How does a small helical protein cover exposed hydrophobic side chains when charged groups lie among and around them? That is the problem posed by this site on a putative RNA polymerase sigma 28 subunit (FliA/WhiG subfamily) from Bacillota. All structures and outcomes here are predictions about the interface, and none has been checked by experiment.

The target sequence is: MAGFKVDMATKMKKLDDRFPIDTKKGVHALFSQIHHVRESRFIRGDYEASVLLLDFEKSMTEANLTDRQKQVIYLVFEKDLTQQQVARILNISQQAVSDHVNSVVHKIAMVNKGKEESYCECLQQQIPA

The starting minibinder, 86 residues long, is: PSPEQPFLRFLLRIILEIIREVLEDVRSIVRSRPEVSPELLEARMELHDVRNHVVSLLSSPEVSPEDVEEARRRARETILRIKRAA

Structure prediction before any mutation:
Amino acid sequence: MAGFKVDMATKMKKLDDRFPIDTKKGVHALFSQIHHVRESRFIRGDYEASVLLLDFEKSMTEANLTDRQKQVIYLVFEKDLTQQQVARILNISQQAVSDHVNSVVHKIAMVNKGKEESYCECLQQQIPA
Amino acid sequence: PSPEQPFLRFLLRIILEIIREVLEDVRSIVRSRPEVSPELLEARMELHDVRNHVVSLLSSPEVSPEDVEEARRRARETILRIKRAA
Repeated sequence: MAGFKVDMATKMKKLDDRFPIDTKKGVHALFSQIHHVRESRFIRGDYEASVLLLDFEKSMTEANLTDRQKQVIYLVFEKDLTQQQVARILNISQQAVSDHVNSVVHKIAMVNKGKEESYCECLQQQIPA
Repeated sequence: PSPEQPFLRFLLRIILEIIREVLEDVRSIVRSRPEVSPELLEARMELHDVRNHVVSLLSSPEVSPEDVEEARRRARETILRIKRAA
């Protein structure tokens, strides 16, 4: 039992290697996992993954999302609607919904790319004294 | 109507689910070990307090961005304390 759980947790521990949130692909993949957080196997026993998900979630507030982008993300990921259903609700084309999702993903990736650059700069600085 | 409240509540629900998963893991640790550090028990209690606060926010008529940020900060810090003490 413990050996089996440890093997699964070990394979999932490098969340940022699996979902590099400074890329559009990684952000999109992690977004798809967020509304399935109840599937405990994704983050259970992995406190680093839990912190990364919290930091990812913070980047959504830092991304300066427009009202339409917030609507789209809410409908797609909280309400678990297809992009086609979202398009019907918002009375816009499905392509416009897709463009909004892609724009959100890009904004979040850029926020996180900036954080990694700042973090690397901090680590390169010698601690005075 | 503004999407701000639905969006903030969406963020809070994600925070809540993360907290719940961590609390379940800590419960398993506490039950399986003959001794646990006082630091782990204190961090567990703080994380319970954060969870209760988030539930309270989700029950209120209005949530601010500052409420979400504070809940996230507390959760993040407490989870790191649990990691160090576990």

The binder meets the target with helices 1 and 3. Each round makes replacements in the binder, always starting from, and compared with, the best design so far.

Round 1 makes E4I+F7L+E24A in helix 1. Glu4 forms a salt bridge with target Lys70, Phe7 rests against target Leu65 and Lys70, and Glu24 has no lasting partner. The variant ranks far worse. Ile4 and Leu7 touch only Lys70, and Ala24 stays out of contact. The lost charge pair and smaller hydrophobic side chain are both plausible causes.

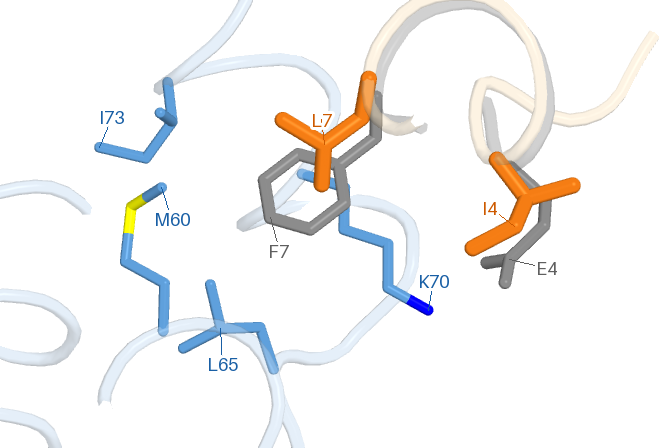
F7L and E4I near target Leu65 and Lys70, with old side chains gray, new ones orange and target residues blue. In every panel, a dashed line is a polar contact in that particular model; the text counts only contacts that most of the models share.

Round 2 tries F10W, where the helix 1 phenylalanine lies against target Met60, Ile73, Phe77 and Glu78. This is a better predicted binder, and it is carried forward. Trp10 keeps those partners, adds target Tyr74 and hydrogen-bonds to Glu78. The indole probably suits this mixed patch because it offers both a broader ring and an NH donor.

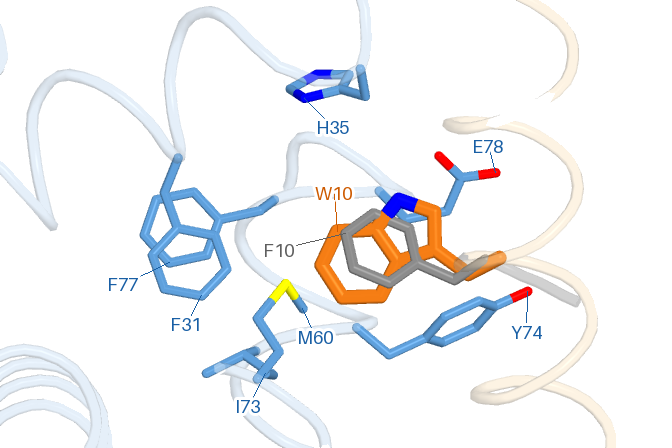
F10W among target Met60, Ile73, Tyr74, Phe77 and Glu78.

Round 3 combines R13H+I15L+V22A along helix 1. Arg13 pairs with target Glu78, Ile15 touches target Glu57, and Val22 meets target Tyr47. By the model, the result is far less likely to bind. His13 and Ala22 lose steady contact, Leu15 only grazes the surface, and Trp10 parts from target Phe77. Thinner packing along the helix may be responsible.

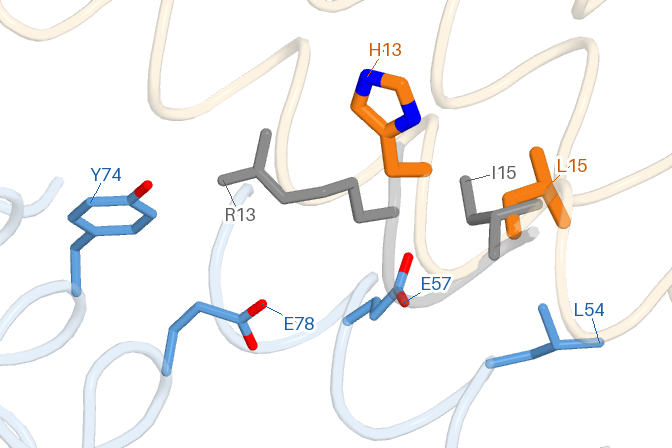
I15L and R13H with target Leu54, Glu57, Tyr74 and Glu78.

Round 4 makes P1V+P3K+D25G. In helix 1, Pro3 sits against target Asp67, Lys70 and Gln71, and Asp25 skims target Arg44, Gly45 and Tyr47; the terminal Pro1 brushes Gln71. The set is computed to be unfavorable. Lys3 scarcely reaches Asp67, and Val1 and Gly25 hold nothing. Losing the compact proline's packing may matter, as may glycine's weak helix preference.

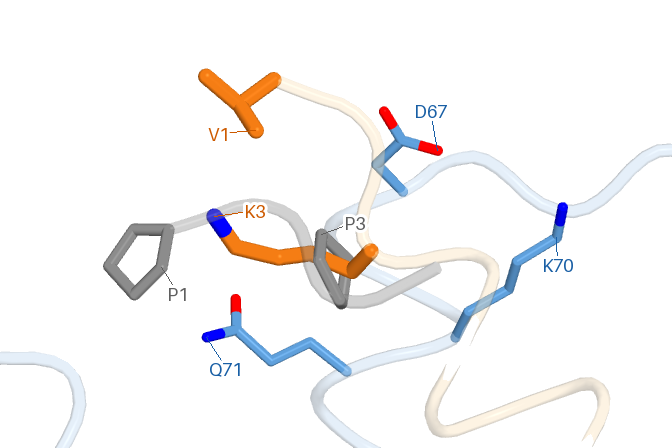
P3K and P1V beside target Asp67, Lys70 and Gln71.

Round 5 tests A86Q at the binder's C terminus, where alanine just reaches target Tyr47. The ranking hardly moves, so Ala86 stays. Gln86 lies against Tyr47 and hydrogen-bonds to it, but a bond at a presumably mobile chain end may be worth little.

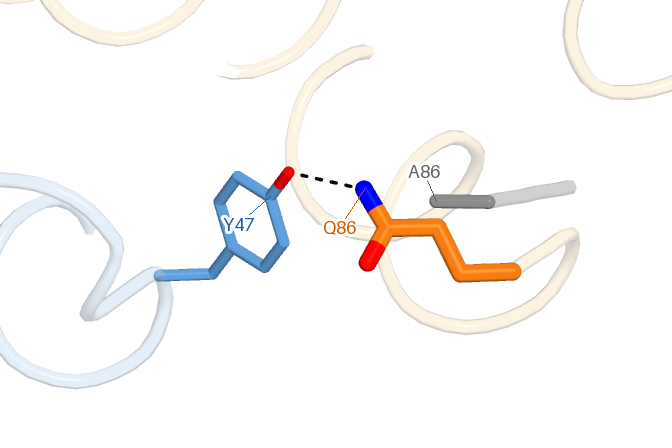
A86Q next to target Tyr47.

Round 6 reverses a helix 3 charge with K83E. Lys83 leans on target Tyr47 and forms a salt bridge with target Glu48. The replacement is computed to be about neutral and is not kept. Glu83 retains Tyr47 but faces Glu48 with like charge. A new bridge from binder Glu24 to target Arg44 may compensate.

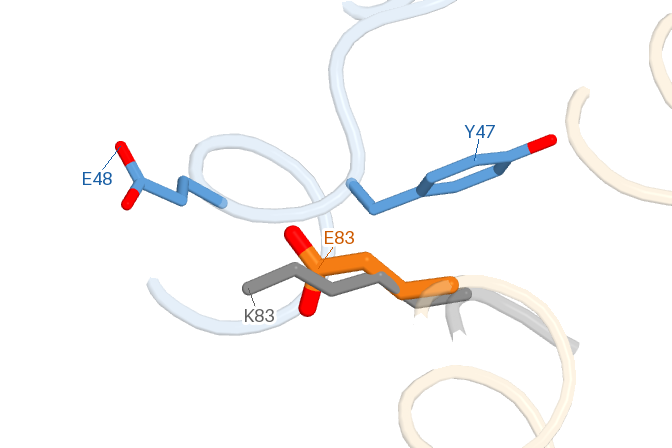
K83E with target Tyr47 and Glu48.

In round 7, E4Y replaces a glutamate that pairs with target Lys70 but also sits near the acidic target Asp67. The design ranks about the same, and Glu4 remains. Tyr4 lies against target Lys70 and Gln71, perhaps an even trade of mixed electrostatics for packing.

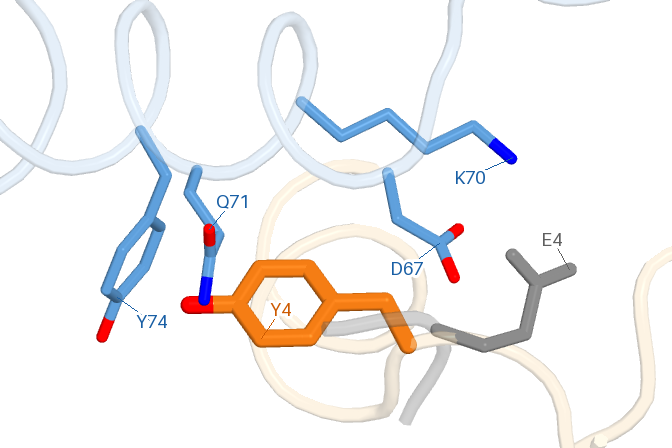
E4Y near target Asp67, Lys70 and Gln71.

Round 8 brings W10Y+V22M+R72Y. Trp10 spans the target patch from Met60 to Glu78, and Val22 touches target Tyr47. Arg72, in helix 3, lies along target Leu54, Glu57 and Lys58, pairing with Glu57. This is a far poorer predicted binder. Tyr10 keeps only Glu78, Met22 still meets Tyr47, and Tyr72 trades Glu57 for a hydrogen bond to target Asp55. The loss of hydrophobic contact at position 10 is a likely contributor, though it is not isolated.

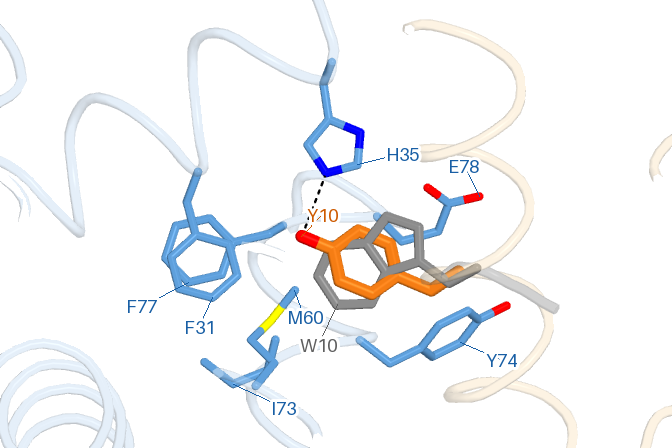
W10Y among target Met60, Ile73, Tyr74, Phe77 and Glu78.

Round 9 is E17Q, at a helix 1 glutamate resting on target Val37. By the model, binding is about as likely as before, and Glu17 stays. Gln17 keeps Val37 and adds packing and a backbone hydrogen bond with target Arg38. The extra contacts bring no evident benefit.

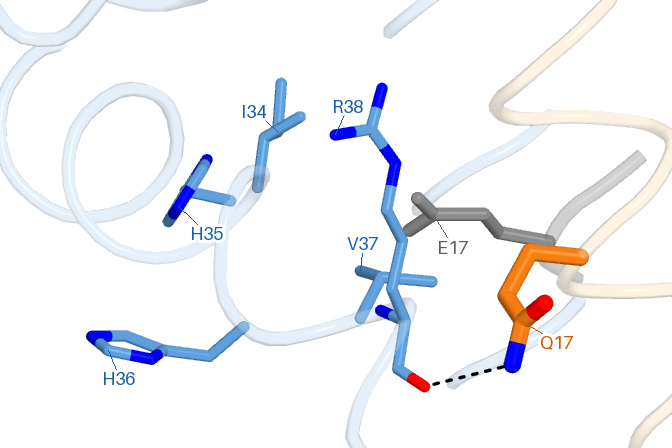
E17Q beside target Val37 and Arg38.

Round 10 makes W10F+E21S+K83R. Trp10 holds its hydrophobic patch, Glu21 in helix 1 touches target Ile43 and pairs with target Arg44, and Lys83 pairs with target Glu48. The combination ranks worse. Phe10 contacts only target Met60 and Glu78, Ser21 keeps just Ile43, and Arg83 preserves the salt bridge. Given round 2, giving up the indole is the likeliest cost.

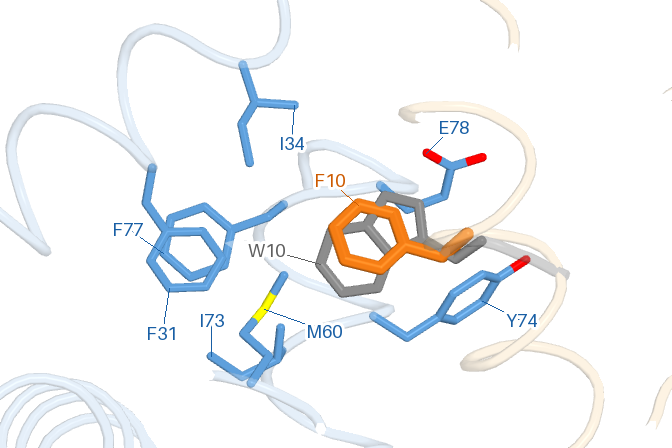
W10F with target Met60, Ile73, Phe77 and Glu78.

Round 11 removes three helix 1 acids through E17L+E21G+D25S. On the target, Glu17 touches Val37, Glu21 engages Ile43 and Arg44, and Asp25 skims Arg44, Gly45 and Tyr47. The prediction is essentially unchanged, and nothing is carried forward. Leu17 covers target Val37 and Arg38, Gly21 hardly reaches Arg44, and Ser25 hydrogen-bonds to Tyr47. This stretch seems tolerant, although gains could be masking losses.

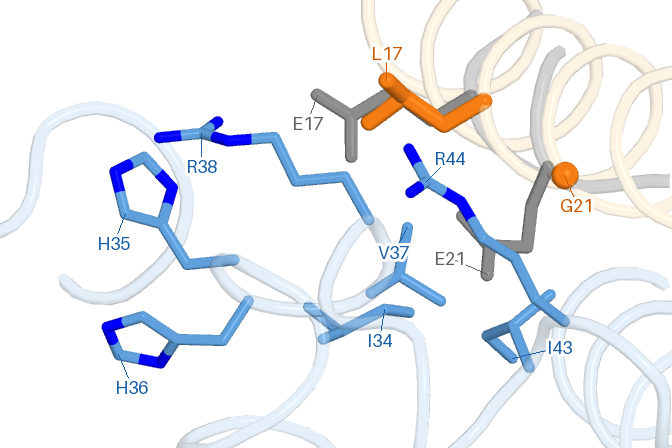
E17L and E21G near target Val37, Arg38, Ile43 and Arg44.

Round 12 tries L12T+D25Y+R72Y. Leu12 in helix 1 brushes target Glu57, Asp25 skims the target's Arg44 loop, and Arg72 pairs with Glu57. The set is computed to be strongly unfavorable. Thr12 loses contact, Tyr25 settles on the loop, and Tyr72 again bonds to target Asp55. Meanwhile binder Pro6, Trp10 and Leu11 lose target Tyr74, Phe77 and Met60, respectively, suggesting that the added bulk unseats helix 1.

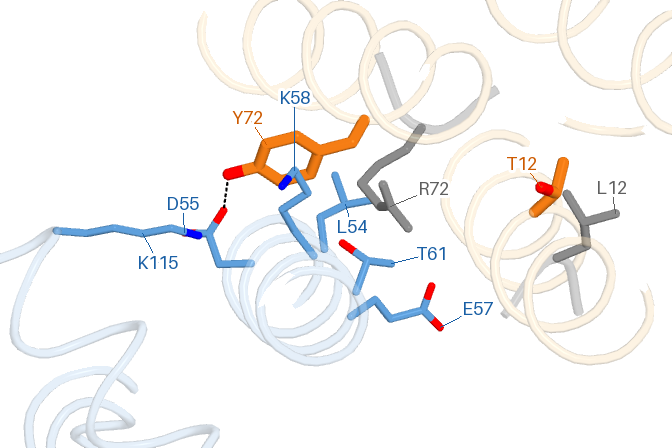
R72Y and L12T with target Leu54, Asp55, Glu57 and Lys58.

Round 13 puts I79M into helix 3, where isoleucine fits against target Tyr47 and Ser50. The model finds this design less likely to bind. Met79 leaves both for target Leu54, so the shorter, branched side chain probably fits this spot better.

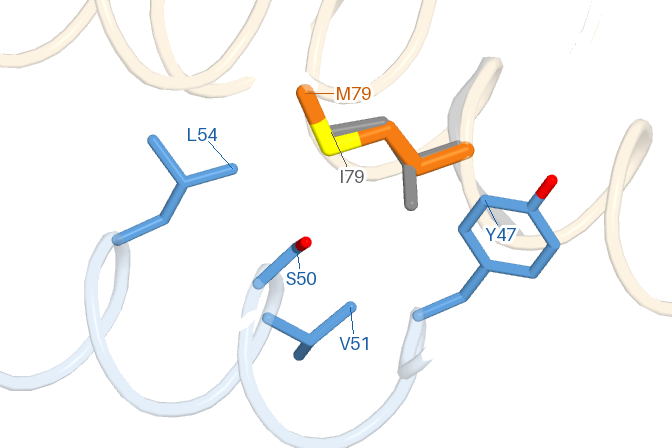
I79M among target Tyr47, Ser50 and Leu54.

Round 14 tests E21I, replacing the partner of target Ile43 and Arg44. It ranks about level and is not adopted. Ile21 lies against both and reaches target Val37, so packing may make up for the missing salt bridge.

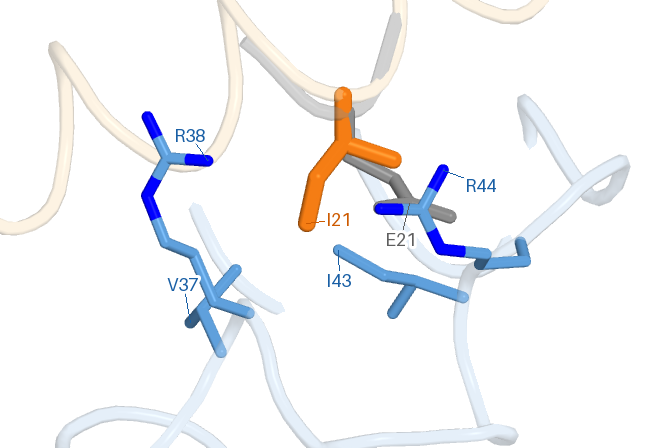
E21I beside target Val37, Ile43 and Arg44.

Round 15 makes R76D in helix 3. Arg76 stretches over target Val51 and Leu54 and forms a salt bridge with target Asp55. A far poorer predicted binder results. Asp76 loses that packing and puts a negative charge beside Asp55, while binder Glu69 loses its bridge to target Lys58. Repulsion and lost packing probably act together.

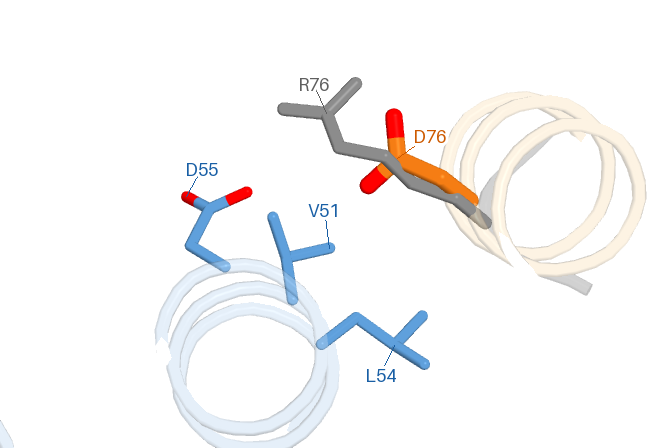
R76D with target Val51, Leu54 and Asp55.

Round 16 combines F7L+W10F+K83R. Phe7 touches target Met60, Leu65 and Lys70, Trp10 covers the adjoining patch, and Lys83 pairs with target Glu48. The design ranks far worse. On the target, Leu7 reaches only Lys70 and Phe10 only Phe31 and Glu78, while Arg83 keeps lysine's partners. The drop exceeds that of round 10, which shares W10F+K83R, so suspicion falls on F7L, also present in round 1 but never tested alone.

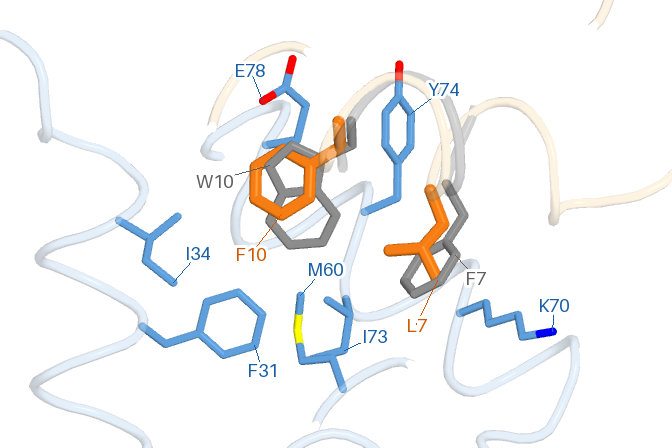
W10F and F7L near target Phe31, Met60, Lys70 and Glu78.

Round 17 makes P6I+E21Q+R72M. Pro6 in helix 1 touches target Tyr74, Glu21 pairs with target Arg44, and Arg72 pairs with target Glu57 while lying near the positive target Lys58. The result is more likely to bind, by the model, and all three replacements are kept. Ile6 retains Tyr74, Gln21 meets target Ser40 and Ile43 and hydrogen-bonds to the backbone of target Val37, and Met72 lies along Glu57 and Lys58. Relief of charge repulsion and the new hydrogen bond may outweigh the lost salt bridges, including that from binder Arg13 to target Glu78, but no single replacement can take the credit.

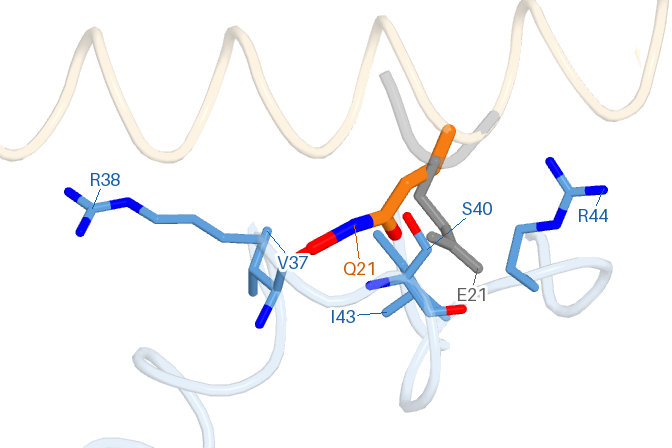
E21Q among target Val37, Ser40, Ile43 and Arg44.

The best design overall carries P6I+F10W+E21Q+R72M, ranks far better than the start, and has a confidently predicted interface. Its sequence is: PSPEQIFLRWLLRIILEIIRQVLEDVRSIVRSRPEVSPELLEARMELHDVRNHVVSLLSSPEVSPEDVEEAMRRARETILRIKRAA

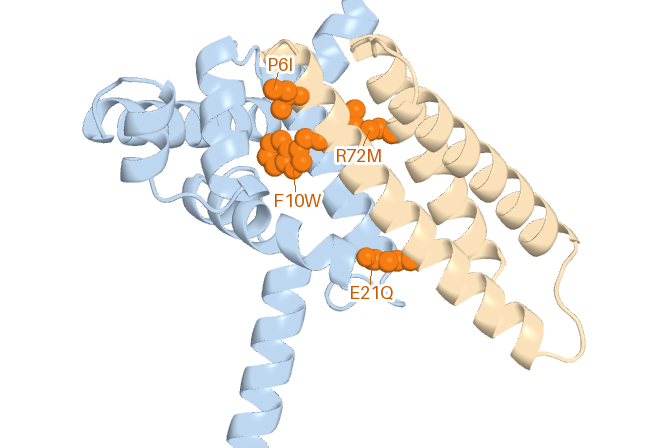
The final complex, with the target pale blue, the binder pale orange and side chains that differ from the start as orange spheres.

The predictions favor a hydrophobic face on helix 1, led by large aromatics. Tryptophan at binder position 10 has the clearest support, covering target Met60, Ile73, Tyr74 and Phe77 while bonding to Glu78. Phenylalanine appears preferable to leucine at 7. Binder Leu11, Ile14 and Ile18 continue this face, though they were never varied. On helix 3, the model favors arginine at 76, opposite target Asp55, and isoleucine at 79, against target Tyr47 and Ser50. Methionine suits 72 in the combination tested, whereas tyrosine there appears only in much poorer predicted binders.

Binder positions 4, 17, 21, 83 and 86 accept other chemistry, and extra contacts there do not by themselves improve the ranking. The predictions argue against shrinking the aromatics at 7 and 10, placing an acid at 76, putting methionine at 79, or stripping packing from several helix 1 positions at once.